User: The target is an HTH arsR-type domain-containing protein from Saccharothrix.

Target sequence: MALSGAAASSVKVFAALGHPVRMAVVAHLLQVGPRAAVHLQQAAGLTSPGRLYHHLNVLLDSGVVERGFRGTYRLRPEPAAVRALIEAVAPIVGVPPVVDVGPVVDVAPVDR

Starting minibinder: DEDDDRWVLIEISAYKKEDGVLEKIQSGYMEVKRKDAKEIISDLLEAYIEDYGLKDVNYEIEVEVYFLEDGKPKDPEYSLVLSNLDEN

Backbone model:
Amino acid sequence: MALSGAAASSVKVFAALGHPVRMAVVAHLLQVGPRAAVHLQQAAGLTSPGRLYHHLNVLLDSGVVERGFRGTYRLRPEPAAVRALIEAVAPIVGVPPVVDVGPVVDVAPVDR
Amino acid sequence: DEDDDRWVLIEISAYKKEDGVLEKIQSGYMEVKRKDAKEIISDLLEAYIEDYGLKDVNYEIEVEVYFLEDGKPKDPEYSLVLSNLDEN
């Protein structure tokens, strides 16, 4: 069965959100609003600014994130819509992804 | 250097060669302080190579850097190309 047009055009959004670094960026933007790249790097636990910009480009291409003032980024959709998407996935918890184990993701943990 | 505090636009495009055809894998741009640009480009090139497995394919990554004036790219500052298309 072919996906509907809306479902097919959403594939890019799901692909963009299917990464822990990109989810951390989105979650931070949901919590605090627009932020400069250096703050998103810190929130995502990345030590590499280039890796942050790579992930931002993926998020920008998907339409989940857009550029704000020079060097800042914000969610393009309404935050409530992004929250609703994340909440809608919660009942799927525990279903392993088809590619459930990739190479180890080297993300520094956030100290508490 | 007074130019180090200026903003630049970094444009990046990555391609891989499949079946004799270059296909764009990813592109993007970012606006950064010029003093940070070289480190960001280096990290970005490494990230593209790792995340898209480019060591195992023929690829080309093109980077263009422009000075920004009034939020618009104006003067090209430099460009670079990282590629293995010329290798046997």
């Amino acid at each position: 069965m072919a996906l509907s047009g809306a479902a097919a055009s959403s594939v890019k959004v799901f692909a963009a959100l299917g990464h822990p670094v990109r989810m951390a960026v989105v979650a931070h933007l949901l919590q605090v609003g627009p932020r400069a790249a250096v703050h998103l790097q810190q929130a995502a636990g990345l030590t590499s600014p280039g890796r942050l910009y790579h992930h931002l480009n993926v998020l920008l291409d998907s339409g989940v994130v857009e550029r704000g003032f020079r060097g800042t980024y914000r969610l393009r959709p309404e935050p409530a819509a992004v929250r609703a998407l994340i909440e809608a996935v919660a009942p799927i918890v525990g279903v392993p992804p088809v590619v459930d184990v990739g190479p180890v993701v080297d993300v520094a943990p956030v100290d508490r | 250097d007074e130019d180090d505090d200026r903003w630049v636009l970094i444009e990046i495009s990555a391609y891989k060669k499949e079946d004799g055809v270059l296909e764009k894998i990813q592109s993007g741009y970012m606006e950064v302080k010029r003093k940070d640009a070289k480190e960001i480009i280096s990290d970005l090139l490494e990230a593209y190579i790792e995340d898209y497995g480019l060591k195992d394919v023929n690829y080309e990554i093109e980077v263009e850097v422009y000075f920004l004036e009034d939020g618009k790219p104006k003067d090209p500052e430099y460009s670079l190309v990282l590629s293995n298309l010329d290798e046997n």

All structures and binding changes discussed here are computational predictions, not experimental observations. What does the binder substitution L44W do?

Expert: L44W is predicted to be deleterious, so L44 stays. This leucine, in the binder's first helix, rests against target G50 and H54. The mutant cannot be placed reliably on the target, perhaps because tryptophan needs too much room.

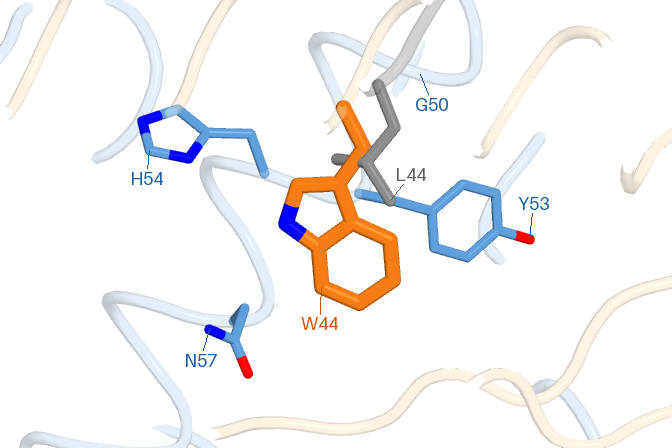
L44W near target G50, Y53, H54 and N57, with the old side chain gray, the new one orange and target residues blue. In every panel, a dashed line is a polar contact in that particular model; the text counts only contacts that most of the models share.

User: What about Q26M+G28N, in the second strand?

Expert: The pair ranks lower and is dropped. Binder M26 only grazes the target, while N28 hydrogen-bonds to the backbone of target Y53 and lies against N57. However, binder D43 loses its hydrogen bond to target S48. Neither substitution can be blamed alone.

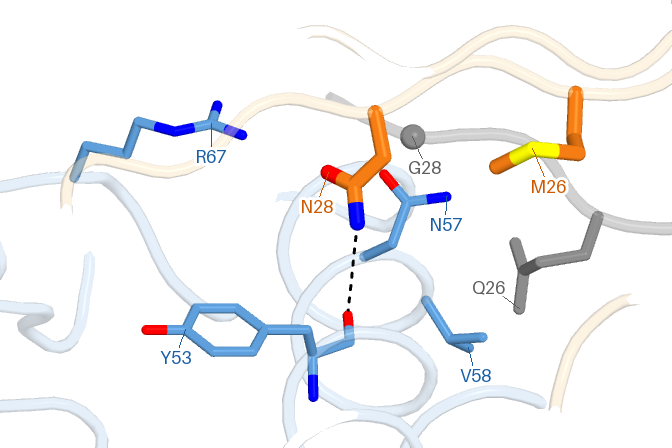
Q26M+G28N with target Y53, N57, V58 and R67.

User: And E31R+A47Q?

Expert: This mutant is predicted to diminish binding sharply. In the working design, strand residue E31 forms a salt bridge with target R70, and helix residue A47 sits against target R51 and H54. The mutant's placement is uncertain; charge repulsion, crowding or both could be responsible.

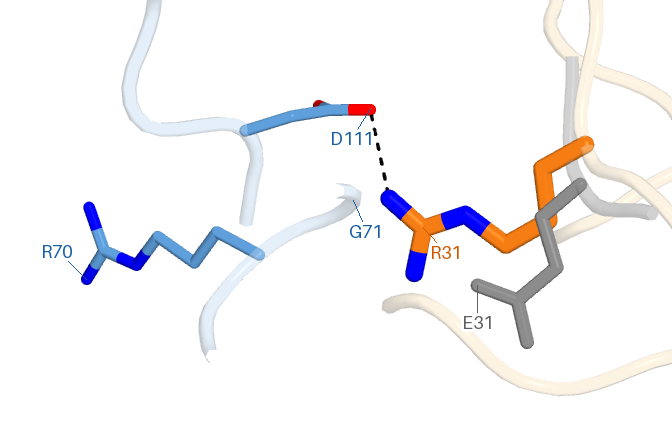
E31R with target R70, G71 and D111.

User: How does M30E fare?

Expert: It ranks lower. Binder M30, on the second strand, leans on target Y53, whereas the mutant has no dependable docking arrangement. A carboxylate probably suits that aromatic surface less than nonpolar methionine does.

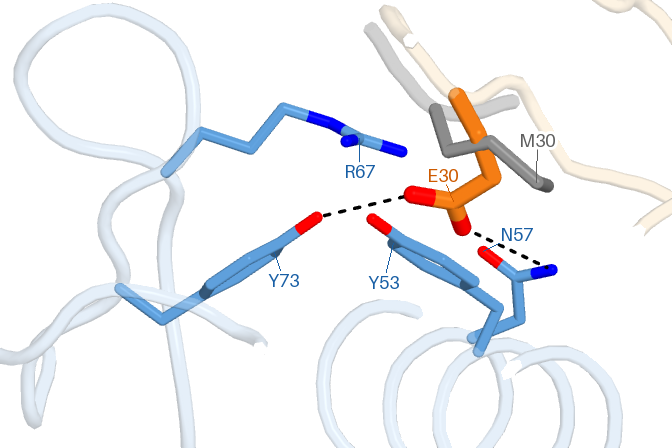
M30E with target Y53, N57, R67 and Y73.

User: What happens next door with Y29K?

Expert: Y29K is predicted to be deleterious. Binder Y29 lies along target R67 and hydrogen-bonds to it, including through the backbone. Lysine merely brushes target N57, L60 and R67, so losing the ring's interactions plausibly matters.

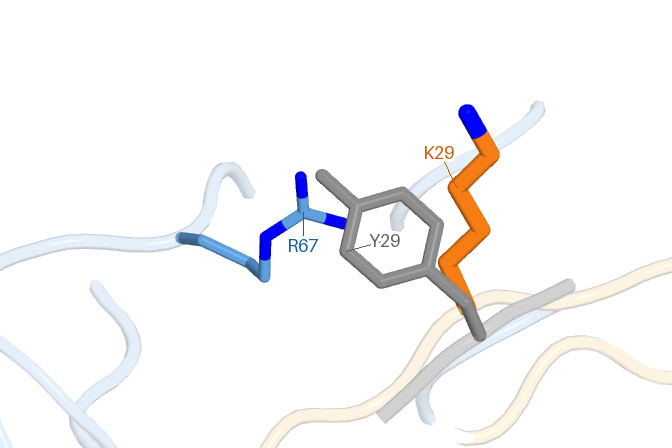
Y29K beside target R67.

User: And Y52R, in the first helix?

Expert: It ranks lower, leaving the starting sequence as the working design. Binder Y52 rests on target H54, which arginine hardly reaches. Binder Y29 also loses a hydrogen bond to target R67, and new packing by binder L44 and D51 apparently fails to compensate.

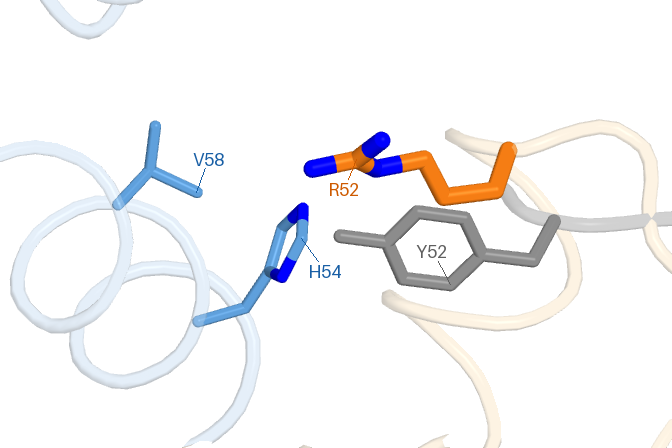
Y52R with target H54 and V58.

User: What does L44F do?

Expert: It is predicted to diminish binding, and no trustworthy pose emerges. Together with L44W, this suggests that the space against target G50 and H54 fits leucine better than an aromatic ring.

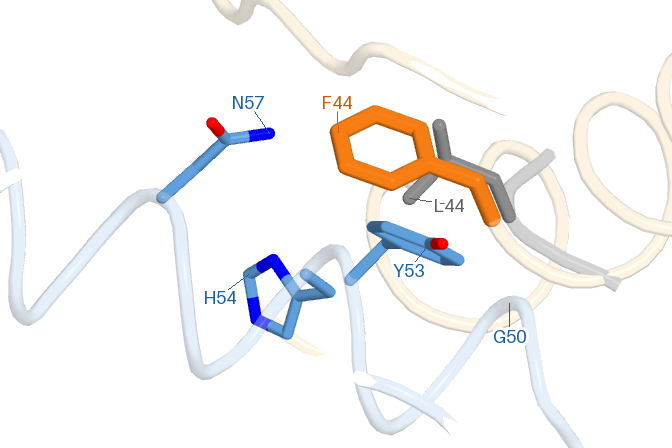
L44F with target G50, Y53, H54 and N57.

User: How about D43Y?

Expert: D43Y ranks far lower. D43, on the binder's helix, hydrogen-bonds to target S48 and the G50 backbone, where a loop enters a helix. A small carboxylate suits such a site. The mutant's pose is unresolved, but tyrosine probably cannot reproduce that geometry.

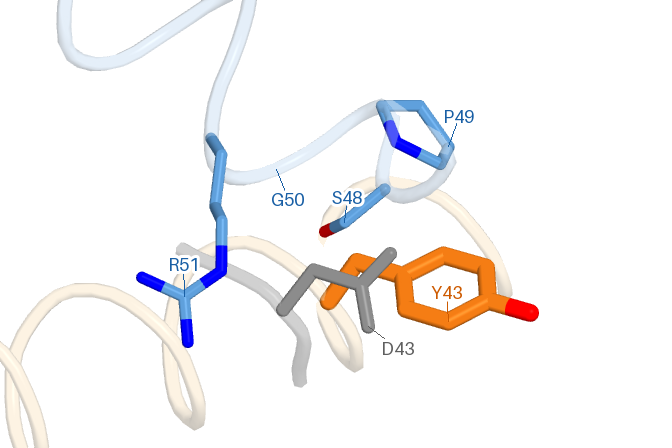
D43Y with target S48, P49, G50 and R51.

User: And Y48I, further along that helix?

Expert: Y48I is predicted to boost binding greatly and enters the working design. Isoleucine contacts target H54 as tyrosine does, but binder Q26 now hydrogen-bonds to target H54 and N57. The smaller side chain may let Q26 approach, outweighing some lost packing on target R70.

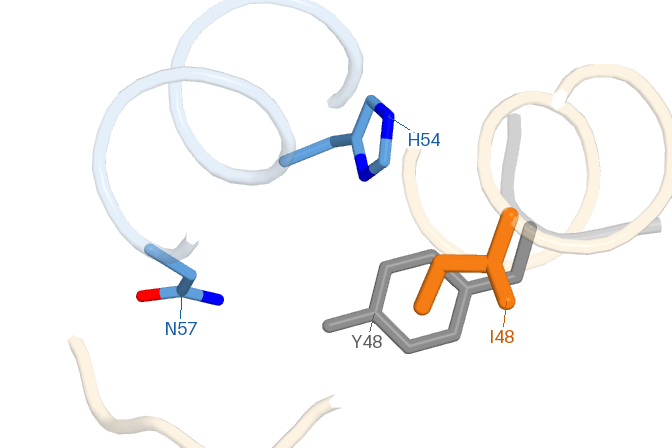
Y48I with target H54 and N57.

User: What does I40T change?

Expert: It is predicted to be neutral, and I40 stays. This binder helix position keeps touching target Y53 but loses P49, suggesting that the proline contact contributes little.

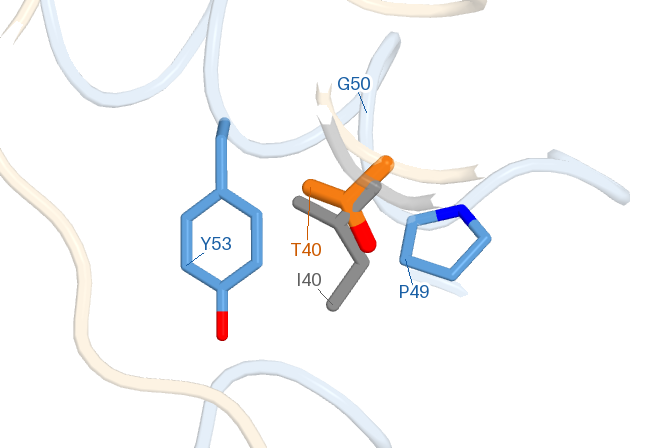
I40T with target P49, G50 and Y53.

User: How does Q26E compare?

Expert: Q26E is predicted to be beneficial and is carried forward. Glutamate preserves the hydrogen bonds to target H54 and N57 and now also presses against H54, while binder I48 loses that contact. The carboxylate may be a stronger hydrogen-bond acceptor here than the amide.

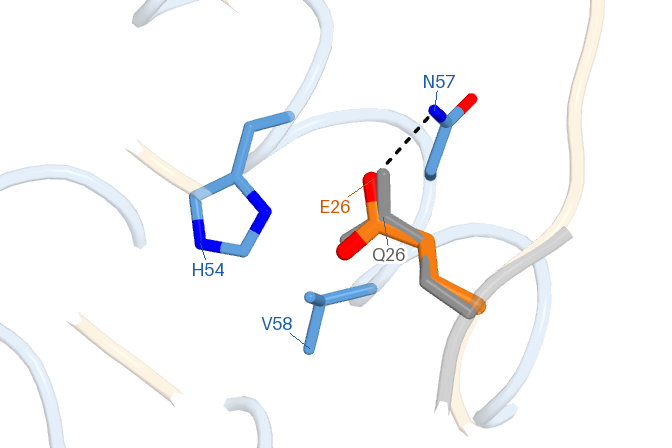
Q26E with target H54, N57 and V58.

User: What about A47L+D51I, both in the helix?

Expert: The pair ranks far lower and is discarded. Binder L47 still meets target R51 and H54, but I51 cannot make aspartate's hydrogen bond to H54. Binder E26 also loses its hold on target N57. These polar losses may explain the drop, though the two substitutions' effects are not separated.

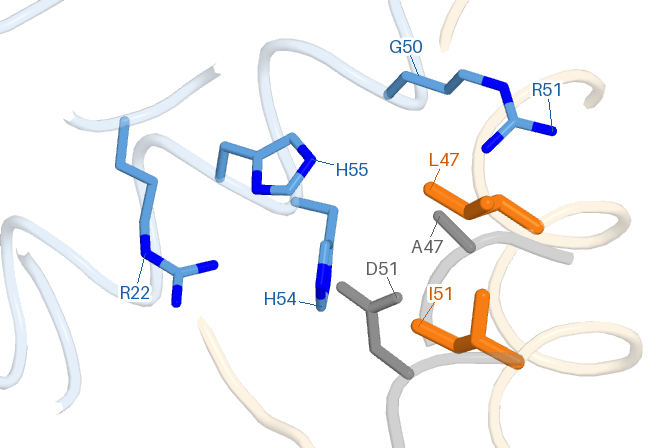
A47L+D51I with target R22, G50, R51, H54 and H55.

User: And M30H?

Expert: It ranks about level, so M30 remains. Histidine keeps the contact with target Y53 and adds hydrogen bonds to target N57 and Y73. Those bonds may only repay the cost of taking a polar ring out of water.

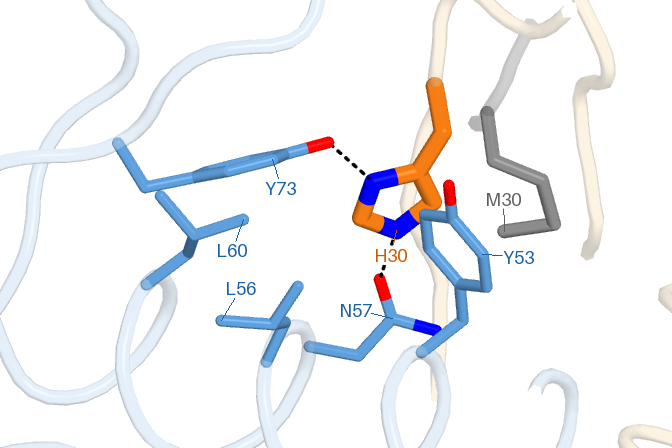
M30H with target Y53, L56, N57, L60 and Y73.

User: What does S27T+M30Y do on that strand?

Expert: It is predicted to be strongly deleterious. In the working design, S27 skims target N57 and M30 meets target Y53; the mutant has no convincing placement. Tyrosine might be too bulky, but threonine could also contribute.

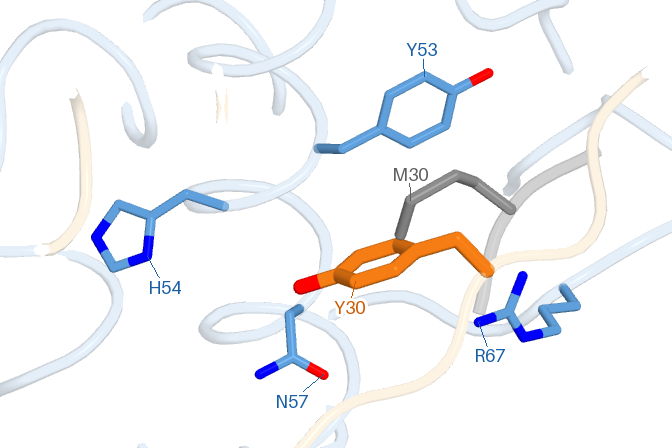
M30Y with target Y53, H54, N57 and R67.

User: How about I12V, in the first strand?

Expert: I12V is predicted to be neutral and is not kept. Either side chain scarcely reaches target N57, consistent with a peripheral position.

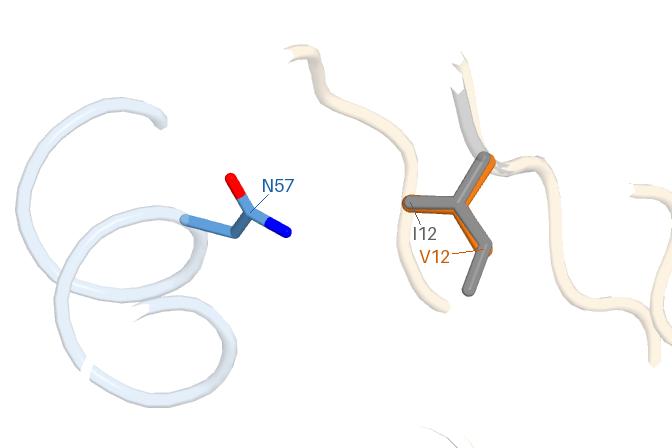
I12V beside target N57.

User: And E31K+D51E?

Expert: This mutant ranks higher and becomes the working design. Binder E51 keeps the hydrogen bond and packing with target H54 and adds a salt bridge to target R22, presumably through its longer reach. Binder position 31 only grazes target Y53 before and after. That makes D51E the likelier contributor, although it is not tested alone.

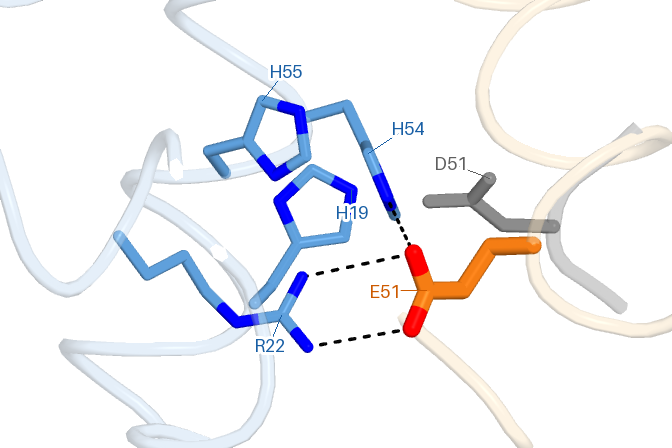
D51E with target H19, R22, H54 and H55.

User: What happens with Y29R?

Expert: Predicted binding is essentially unchanged, and Y29 stays. Arginine retains the backbone hydrogen bond to target R67 while giving up tyrosine's other contacts. Since Y29K loses that bond too, the backbone pairing may matter more than the ring, though the two mutants come from different working designs.

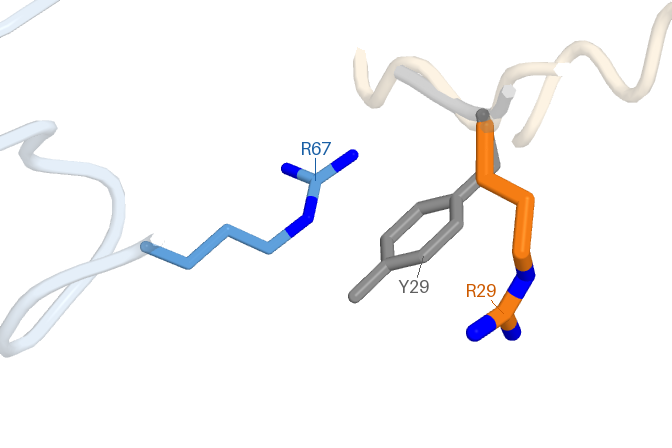
Y29R beside target R67.

User: What about E51L?

Expert: E51L is predicted to diminish binding severely, so E51 stays. The mutant cannot be positioned with confidence. Leucine's side chain can form neither the salt bridge to target R22 nor the hydrogen bond to H54, which probably explains the loss.

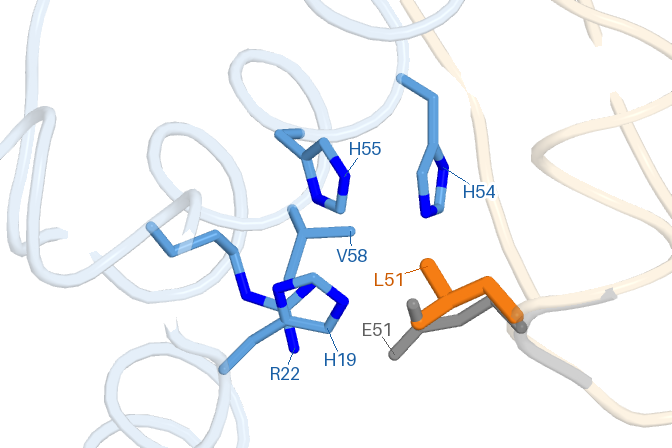
E51L overlaid on the earlier design's pose, with target H19, R22, H54, H55 and V58.

User: Which design ranks highest overall, and what does this target want from a binder?

Expert: The best is Q26E+E31K+Y48I+D51E, which ranks far above the start and has a confidently predicted interface.

Its sequence: DEDDDRWVLIEISAYKKEDGVLEKIESGYMKVKRKDAKEIISDLLEAIIEEYGLKDVNYEIEVEVYFLEDGKPKDPEYSLVLSNLDEN

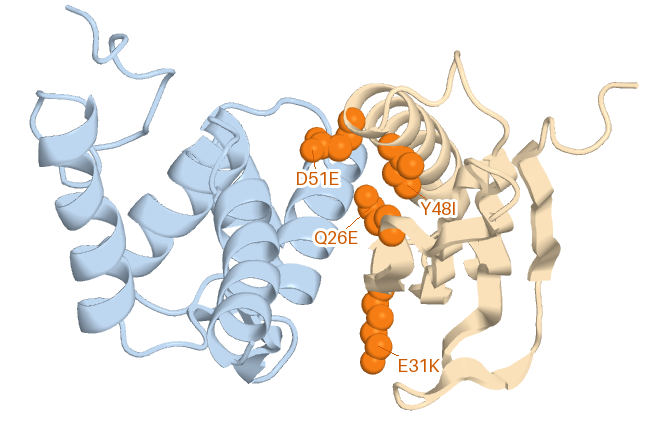
The final complex, with the target pale blue, the binder pale orange and side chains differing from the start as orange spheres.

The predictions favor acidic side chains around a compact nonpolar patch. Binder E51 pairs with target R22 and H54, binder E26 with target H54 and N57, and binder D43 with target S48. Binder E50, never varied, forms a salt bridge with target R51.

The patch uses small or medium side chains: binder L44 and A47 against target G50, R51 and H54, and binder M30 and V32 against target Y53. Isoleucine is favored over tyrosine at binder position 48, while position 29 seems mainly to need its backbone hydrogen bond to target R67. The binder tolerates I12V, I40T, M30H and Y29R without predicted gain.

The predictions argue against aromatic side chains at binder positions 43 and 44, glutamate at 30, lysine at 29, arginine at 52, and a nonpolar replacement for the acid at 51.